The target was a bacterial N-acetyltransferase of the GNAT family. Its binding site combined exposed strands with a neighbouring helix and several loops, one of them rich in glycine. The binder was a 66-residue miniprotein with two main helices and a C-terminal tail. All structures and outcomes described here were predicted computationally, and none was tested experimentally.

Target sequence: MDIRPARPEDADAAAAIAAVVAEEGTIGAQPPVDVAARADALRSLLAADGRGGMWVLCGDDDRDRDHGPVVGVATAVERITGVLSIAMMLLPGARGRGGGRGLLDAVLAHARATGVHKVDLEVWPDNGRAIGLYASAGFTVEGLRERHYRRRDGSLRSSLIMARRTDDGGNPDDQPDVDAS

Starting binder: SEEDELEAELPEEIQRIIEKARELKESGEFTPAARREFLRQLNEAIESYVEKLLAVNPDALFDYVN

Predicted starting complex, target first:
Amino acid sequence: MDIRPARPEDADAAAAIAAVVAEEGTIGAQPPVDVAARADALRSLLAADGRGGMWVLCGDDDRDRDHGPVVGVATAVERITGVLSIAMMLLPGARGRGGGRGLLDAVLAHARATGVHKVDLEVWPDNGRAIGLYASAGFTVEGLRERHYRRRDGSLRSSLIMARRTDDGGNPDDQPDVDAS
Amino acid sequence: SEEDELEAELPEEIQRIIEKARELKESGEFTPAARREFLRQLNEAIESYVEKLLAVNPDALFDYVN
């Protein structure tokens, strides 16, 4: 499997991945997913100026590796100056083959190259596999969004906020912030 | 397997730590110090899981590429 920066023509396939993965309940999006609207949003992300980005994981194609089917996607959006907020998803059949770590490494390399100081994400507390992957890549938990997301069945779900520095070749940090939460 | 057992245990331990924090919030005892301890316990549990998993299989979580 191969990892590359996304192109606008990847947007429909990447959006379709969200529809498949949403059925598992492992991401924020819930079925039914409006694939066309999501593809438009992904194209807008790709067209935006700034330090964000999008990457795709391509499955094997014996004839042409660059044109293998899109089976995974990662997005990065700079919502706060110097911080990239990321999301990743893979089709079930693409998991367990190093693709998730590969996408994460591509995002982290991009974060360093563009000069952002931090990458963060949210993950469900019951997603031990994802939590372990992020932790092995240097992420730590810095918060809990308790009962933050209302799910389709009316239940409320918490998320963990995990983050990692991407400026860790610099000087030691300033004094820690006072914890007000 | 031992890997499967470790992977299943982490969500349960995380849930226990979250429930302790919820209890402290309900009693008005979730101070800034309690929040720091909550985060320390979460990160310790996660770090312990990763260490144990890699001790059983050095390629776990790392090598999804063939």

Each mutant was made from the current lead and compared with it, beginning with the starting binder.

## Mutant 1

I14L/N43V was predicted to weaken binding greatly. In binder helix 2, Asn43 had rested against target Thr140 and Val141 and hydrogen-bonded to the Val141 backbone. Valine, whose side chain cannot form that bond, only grazed the strand, and binder Leu39 also lost its hold there. Position 14 in helix 1 stayed peripheral, making N43V the likelier cause, although it was not tested alone.

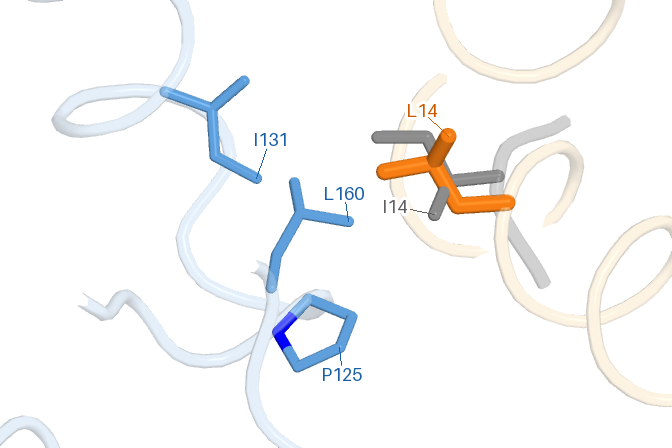
I14L near target Pro125, Ile131 and Leu160, with the old side chain gray, the new one orange and target residues blue. The close-ups each come from a single predicted structure, whose polar contacts are dashed; a bond that most other predictions lack is treated as absent in the text.

## Mutant 2

I18M/I46A ranked about level with the current lead and was not kept. Methionine at binder position 18 covered target Pro125 and Leu144, as isoleucine had. Alanine at 46 gave up most of the contact with target Ile131, while binder Leu42 gained one with target Val141. These hydrophobic contacts appeared to tolerate some reshaping.

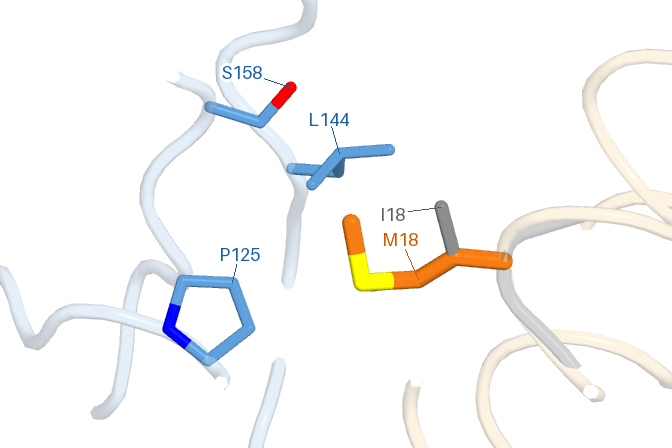
I18M beside target Pro125, Leu144 and Ser158.

## Mutant 3

F62D/V65S was more likely to bind, by the model, and became the current lead. In the binder tail, Phe62 and Val65 had only brushed target Arg101 and Gly98, respectively. Asp62 lay near target Gly98, Gly99 and Arg101, and Ser65 near target Met88, Leu90 and Arg95, both still loosely. Polar side chains may suit this region better than poorly buried hydrophobic ones, but such faint contacts did not establish a cause.

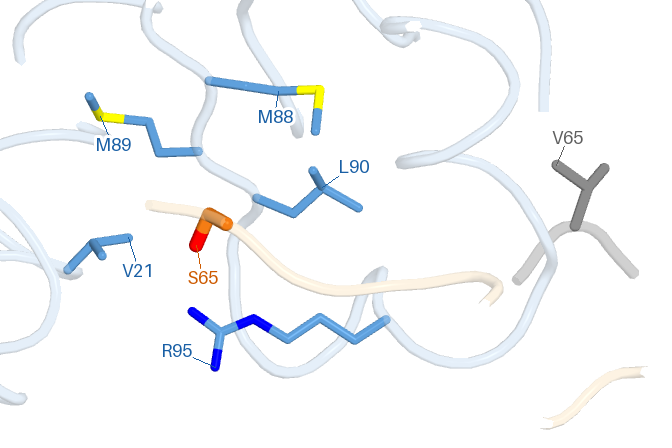
V65S near target Met88, Met89, Leu90 and Arg95, with the old binder laid onto the new pose.

## Mutant 4

N43H alone ranked far lower. Like asparagine, histidine touched target Thr140 and Val141 and hydrogen-bonded to the Val141 backbone, so the contacts did not explain the drop. The larger ring may have fitted the strand less well despite keeping the bond.

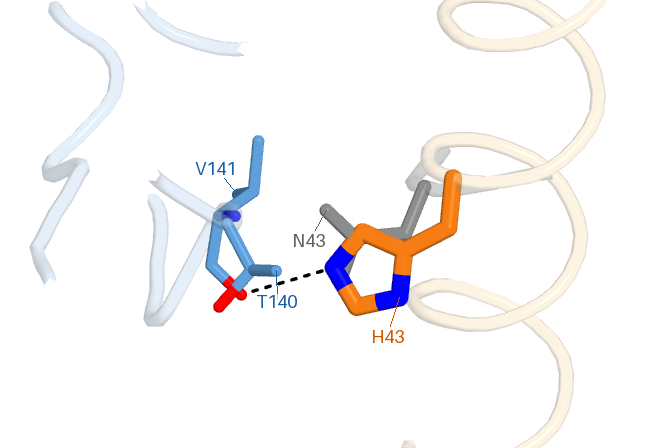
N43H against target Thr140 and Val141.

## Mutant 5

E7L left predicted binding essentially unchanged and was set aside. Leucine in binder helix 1 stayed against target Arg129 but could not replace the glutamate's salt bridge. Binder Glu3 paired with that arginine instead, which may have compensated.

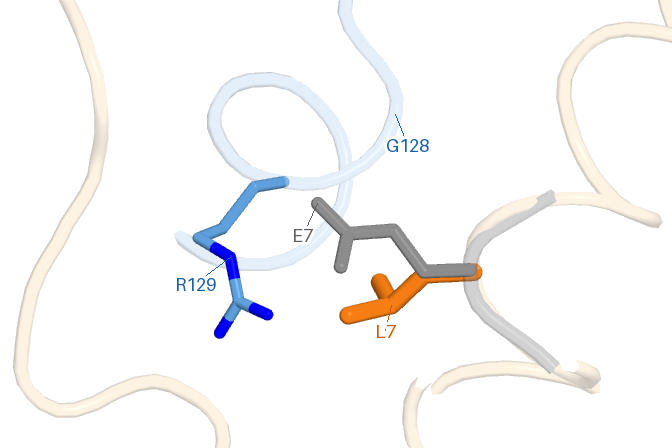
E7L beside target Gly128 and Arg129.

## Mutant 6

D4Q/L61D was predicted to impair binding. Binder Leu61 had lain over target Gly132 and Ser136, whereas aspartate made only glancing contacts. A glycine leaves a flat patch on a helix, which probably suits a nonpolar partner better than a charge that is costly to strip of water. Binder position 4 also lost a faint contact with target Arg129, and the two effects were not separated.

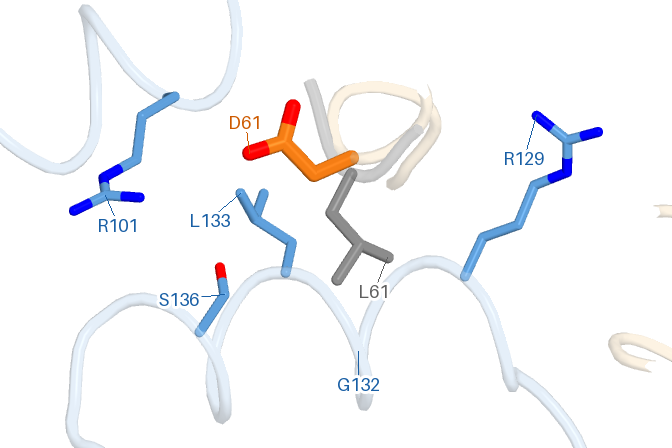
L61D near target Arg101, Gly132, Leu133 and Ser136.

## Mutant 7

P11D was predicted to strengthen binding and joined F62D/V65S in the current lead. Both proline and aspartate rested against target Asp126, an unlikely partner for another acid. Nearby, however, binder Glu3 gained a salt bridge to target Arg129, and binder Glu7 a hydrogen bond to the target Gly128 backbone. Removing proline, which interrupts helical hydrogen bonding, may have let helix 1 settle more favorably.

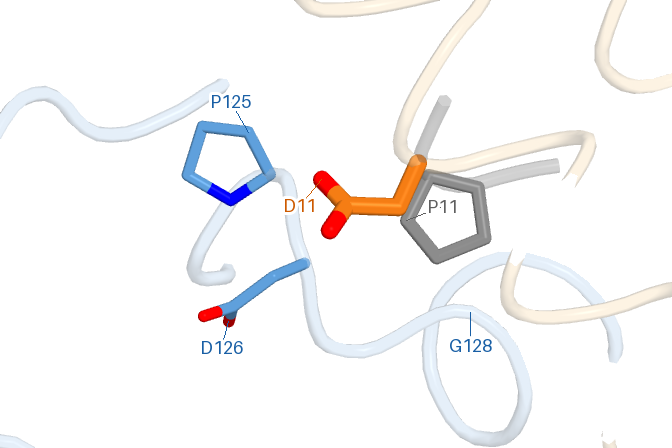
P11D beside target Pro125, Asp126 and Gly128.

## Mutant 8

With F38H/Y49L, the design was much less likely to bind, by the model. Binder Phe38 had covered target Leu144, and binder Tyr49 had covered target Gly128. Both replacements scarcely reached those partners, and binder Leu39 and Leu61 lost contacts too. Large aromatic rings probably helped seat helix 2, though the share of each change was unresolved.

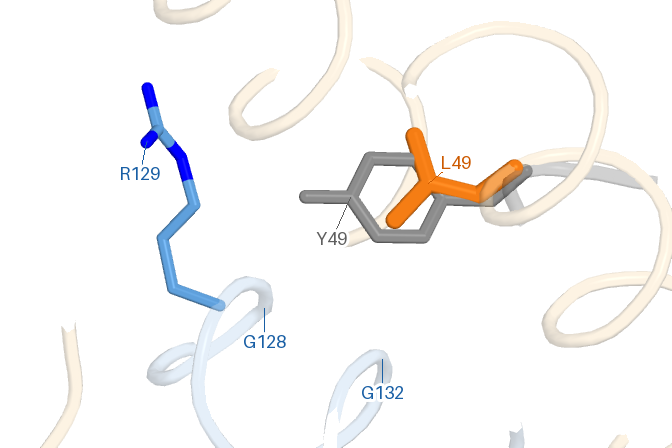
Y49L near target Gly128, Arg129 and Gly132.

## Mutant 9

S65V/N66G made little difference to the ranking and was not retained. In the current lead, binder Ser65 hydrogen-bonded to target Leu90, Arg95 and Asn127, and binder Asn66 to target Met88, Glu122 and Tyr134. Of these bonds, only the one from the binder backbone to Asn127 survived. Binder Tyr64 shifted onto target Met88 and Leu90, suggesting that the tail could compensate by rearranging.

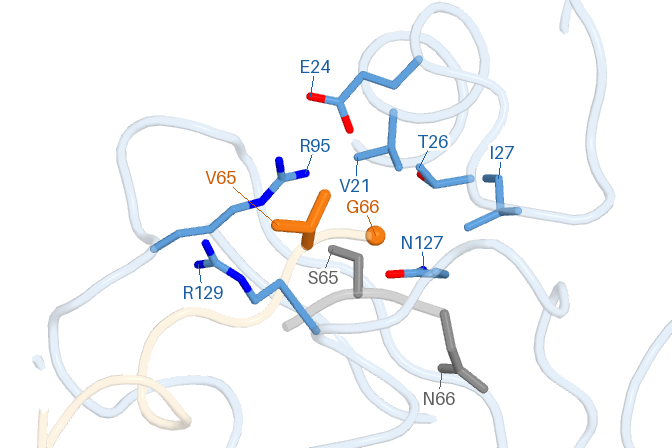
S65V/N66G near target Thr26, Ile27, Arg95 and Asn127, with the old binder laid onto the new pose.

## Mutant 10

Y49H ranked lower than the current lead. Histidine kept little of the tyrosine's contact with target Gly128, and the binder tail lost hydrogen bonds to the backbone of target Leu90 and Glu122. This single change supported the idea that a broad ring suits the exposed backbone around a glycine.

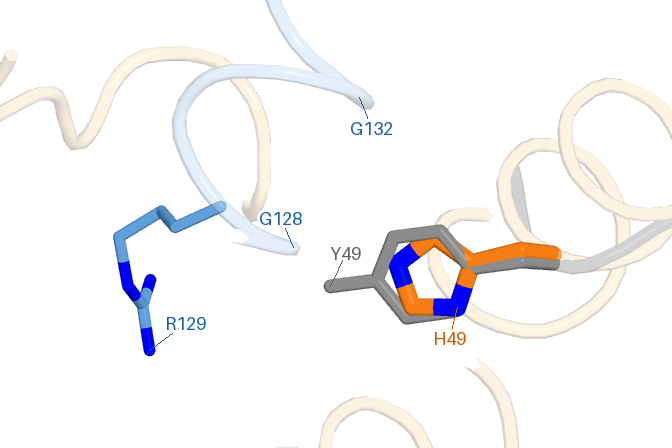
Y49H beside target Gly128, Arg129 and Gly132.

## Mutant 11

N66S was about as likely to bind, by the model, and the current lead stood. Serine lost the bond to target Glu122, but kept the backbone pairing with target Met88 and the hydrogen bond to target Tyr134, and also touched target Val123. A smaller polar residue seemed sufficient at the binder's end.

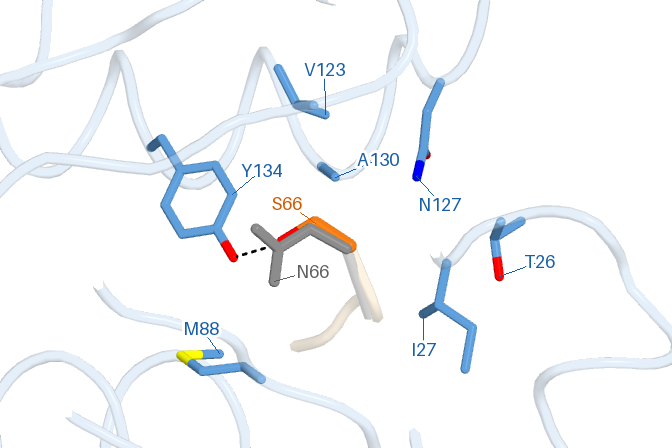
N66S among target Met88, Val123, Asn127 and Tyr134.

## Mutant 12

N43W/L61M was predicted to impair binding severely. Binder Trp43 leaned on target Ala135 and Thr140 but lost the hydrogen bond to target Val141, from which binder Leu39 also withdrew. Binder Met61 still covered target Gly132. Together with the earlier changes at position 43, this pointed to the bulky tryptophan, without excluding a cost from methionine.

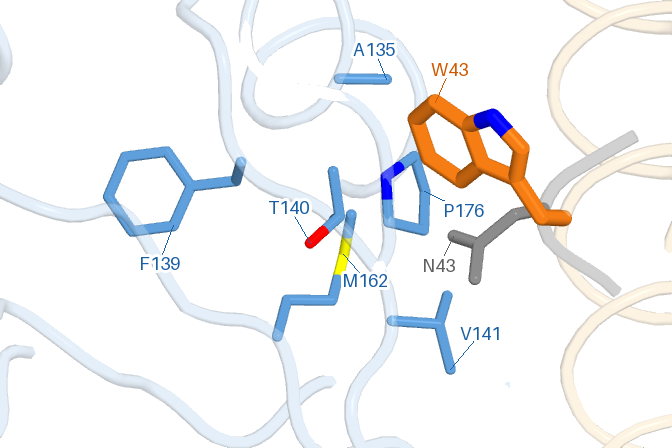
N43W near target Ala135, Phe139, Thr140 and Val141.

## Mutant 13

Predicted binding held steady with D62M/Y64T, which was not adopted. Binder Met62 kept the contact with target Gly98 and the bond to target Gly100, which ran between backbones and so needed no particular side chain. Binder Thr64 lost the tyrosine's contact with target Arg129 but stayed against target Ala130 and Leu133, adding a hydrogen bond to the Ala130 backbone.

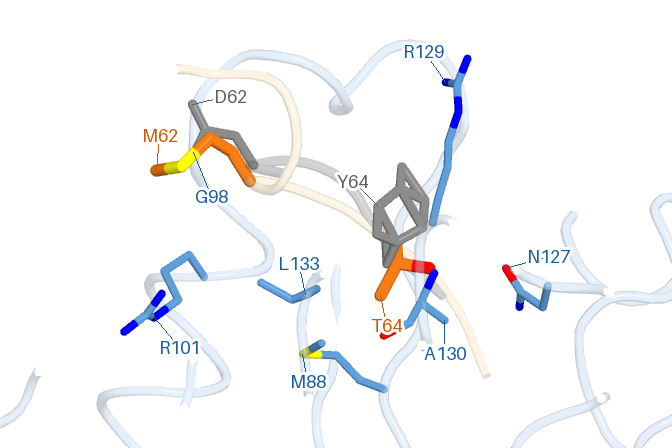
D62M/Y64T near target Gly98, Arg101, Ala130 and Leu133.

## Mutant 14

Y49H/Y64H was predicted to weaken binding. Binder His49 again sat loosely by target Gly128, and binder His64 surrendered the close fit that tyrosine had with target Arg129, Ala130 and Leu133. Since Y49H had ranked lower alone, the result showed no clear need for tyrosine at 64.

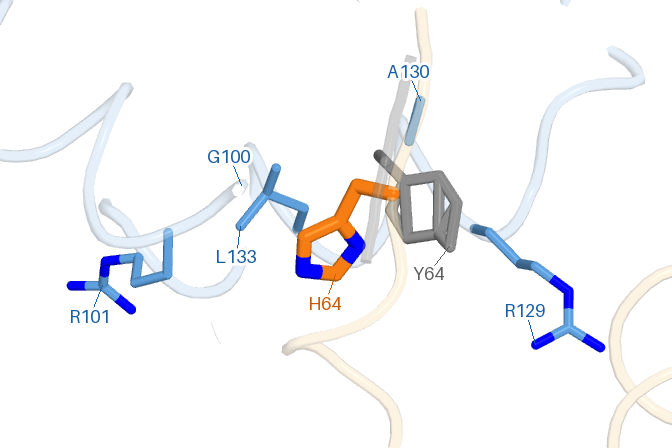
Y64H near target Arg101, Arg129, Ala130 and Leu133.

## Mutant 15

L39D made the design less likely to bind, by the model. Binder Leu39 had nestled against target Val141 and Glu142, whereas aspartate found no lasting contact. A short, negative side chain was probably a poor match for a surface formed by a valine and another acid.

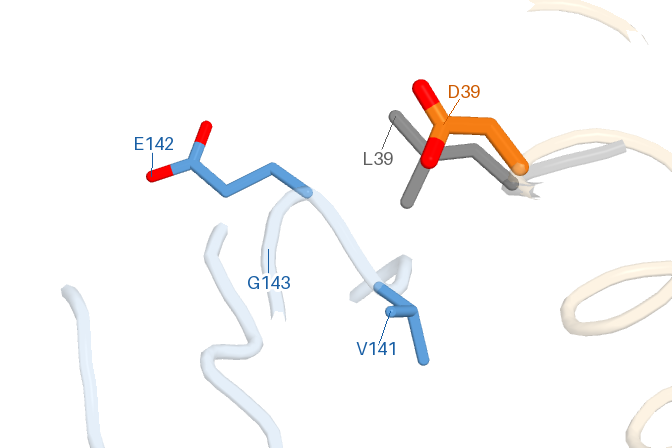
L39D beside target Val141, Glu142 and Gly143.

## Mutant 16

L53M/Y64A was predicted to improve binding and was carried forward. Binder Met53 lay against target Arg129, which leucine had hardly reached, while binder Ala64 kept contact with target Arg129 and Ala130 but released Leu133. Binder Tyr49 gained a hydrogen bond to the target Gly128 backbone, and the backbone of binder Ala60 gained one to target Arg129. A longer, flexible side chain at 53 and less bulk at 64 may have let the binder close around that arginine, but neither change was tested alone.

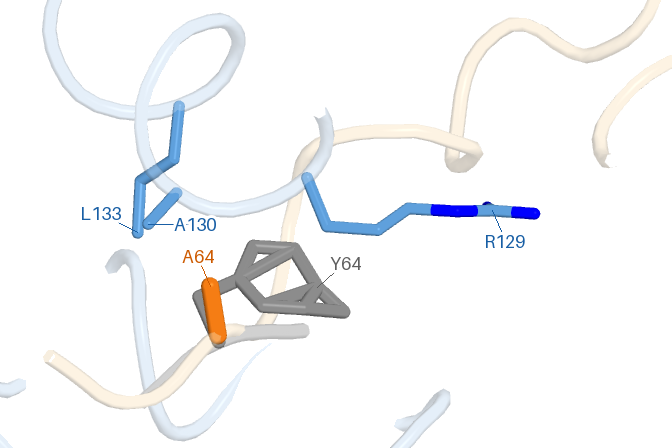
Y64A beside target Arg129, Ala130 and Leu133.

## What the target wanted

The best design overall was mutant 16, which carried P11D/L53M/F62D/Y64A/V65S. It ranked far higher than the starting binder, and its interface was predicted with confidence.

Final binder: SEEDELEAELDEEIQRIIEKARELKESGEFTPAARREFLRQLNEAIESYVEKMLAVNPDALDDASN

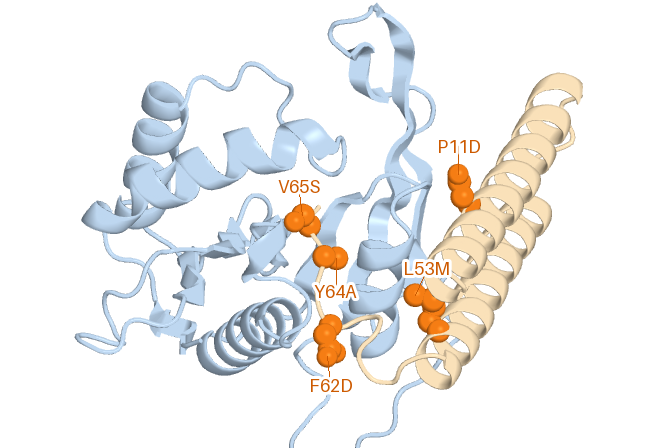
The final complex, with the target pale blue, the binder pale orange and side chains that differ from the start as orange spheres.

The predictions favored a binder anchored through helix 2. Asn43, compact and able to bond to the target Val141 backbone, appeared the most demanding position, since every mutant with valine, histidine or tryptophan there ranked far lower. Binder position 39 favored hydrophobic leucine over aspartate, and position 49 the broad ring of tyrosine over histidine. Paired changes suggested, less firmly, keeping binder Phe38 against target Leu144 and avoiding an acid in place of binder Leu61, which covered target Gly132.

Around target Gly128 and Arg129, the predictions favored an acidic helix 1 with aspartate rather than proline at 11, along with the binder combination of Met53 and Ala64. The tail ranked higher with the polar pair Asp62 and Ser65 than with the original hydrophobic pair, but it made many of its bonds through the backbone and tolerated several changes at 62 and 64 to 66. It offered more room for variation than the anchoring positions of helix 2.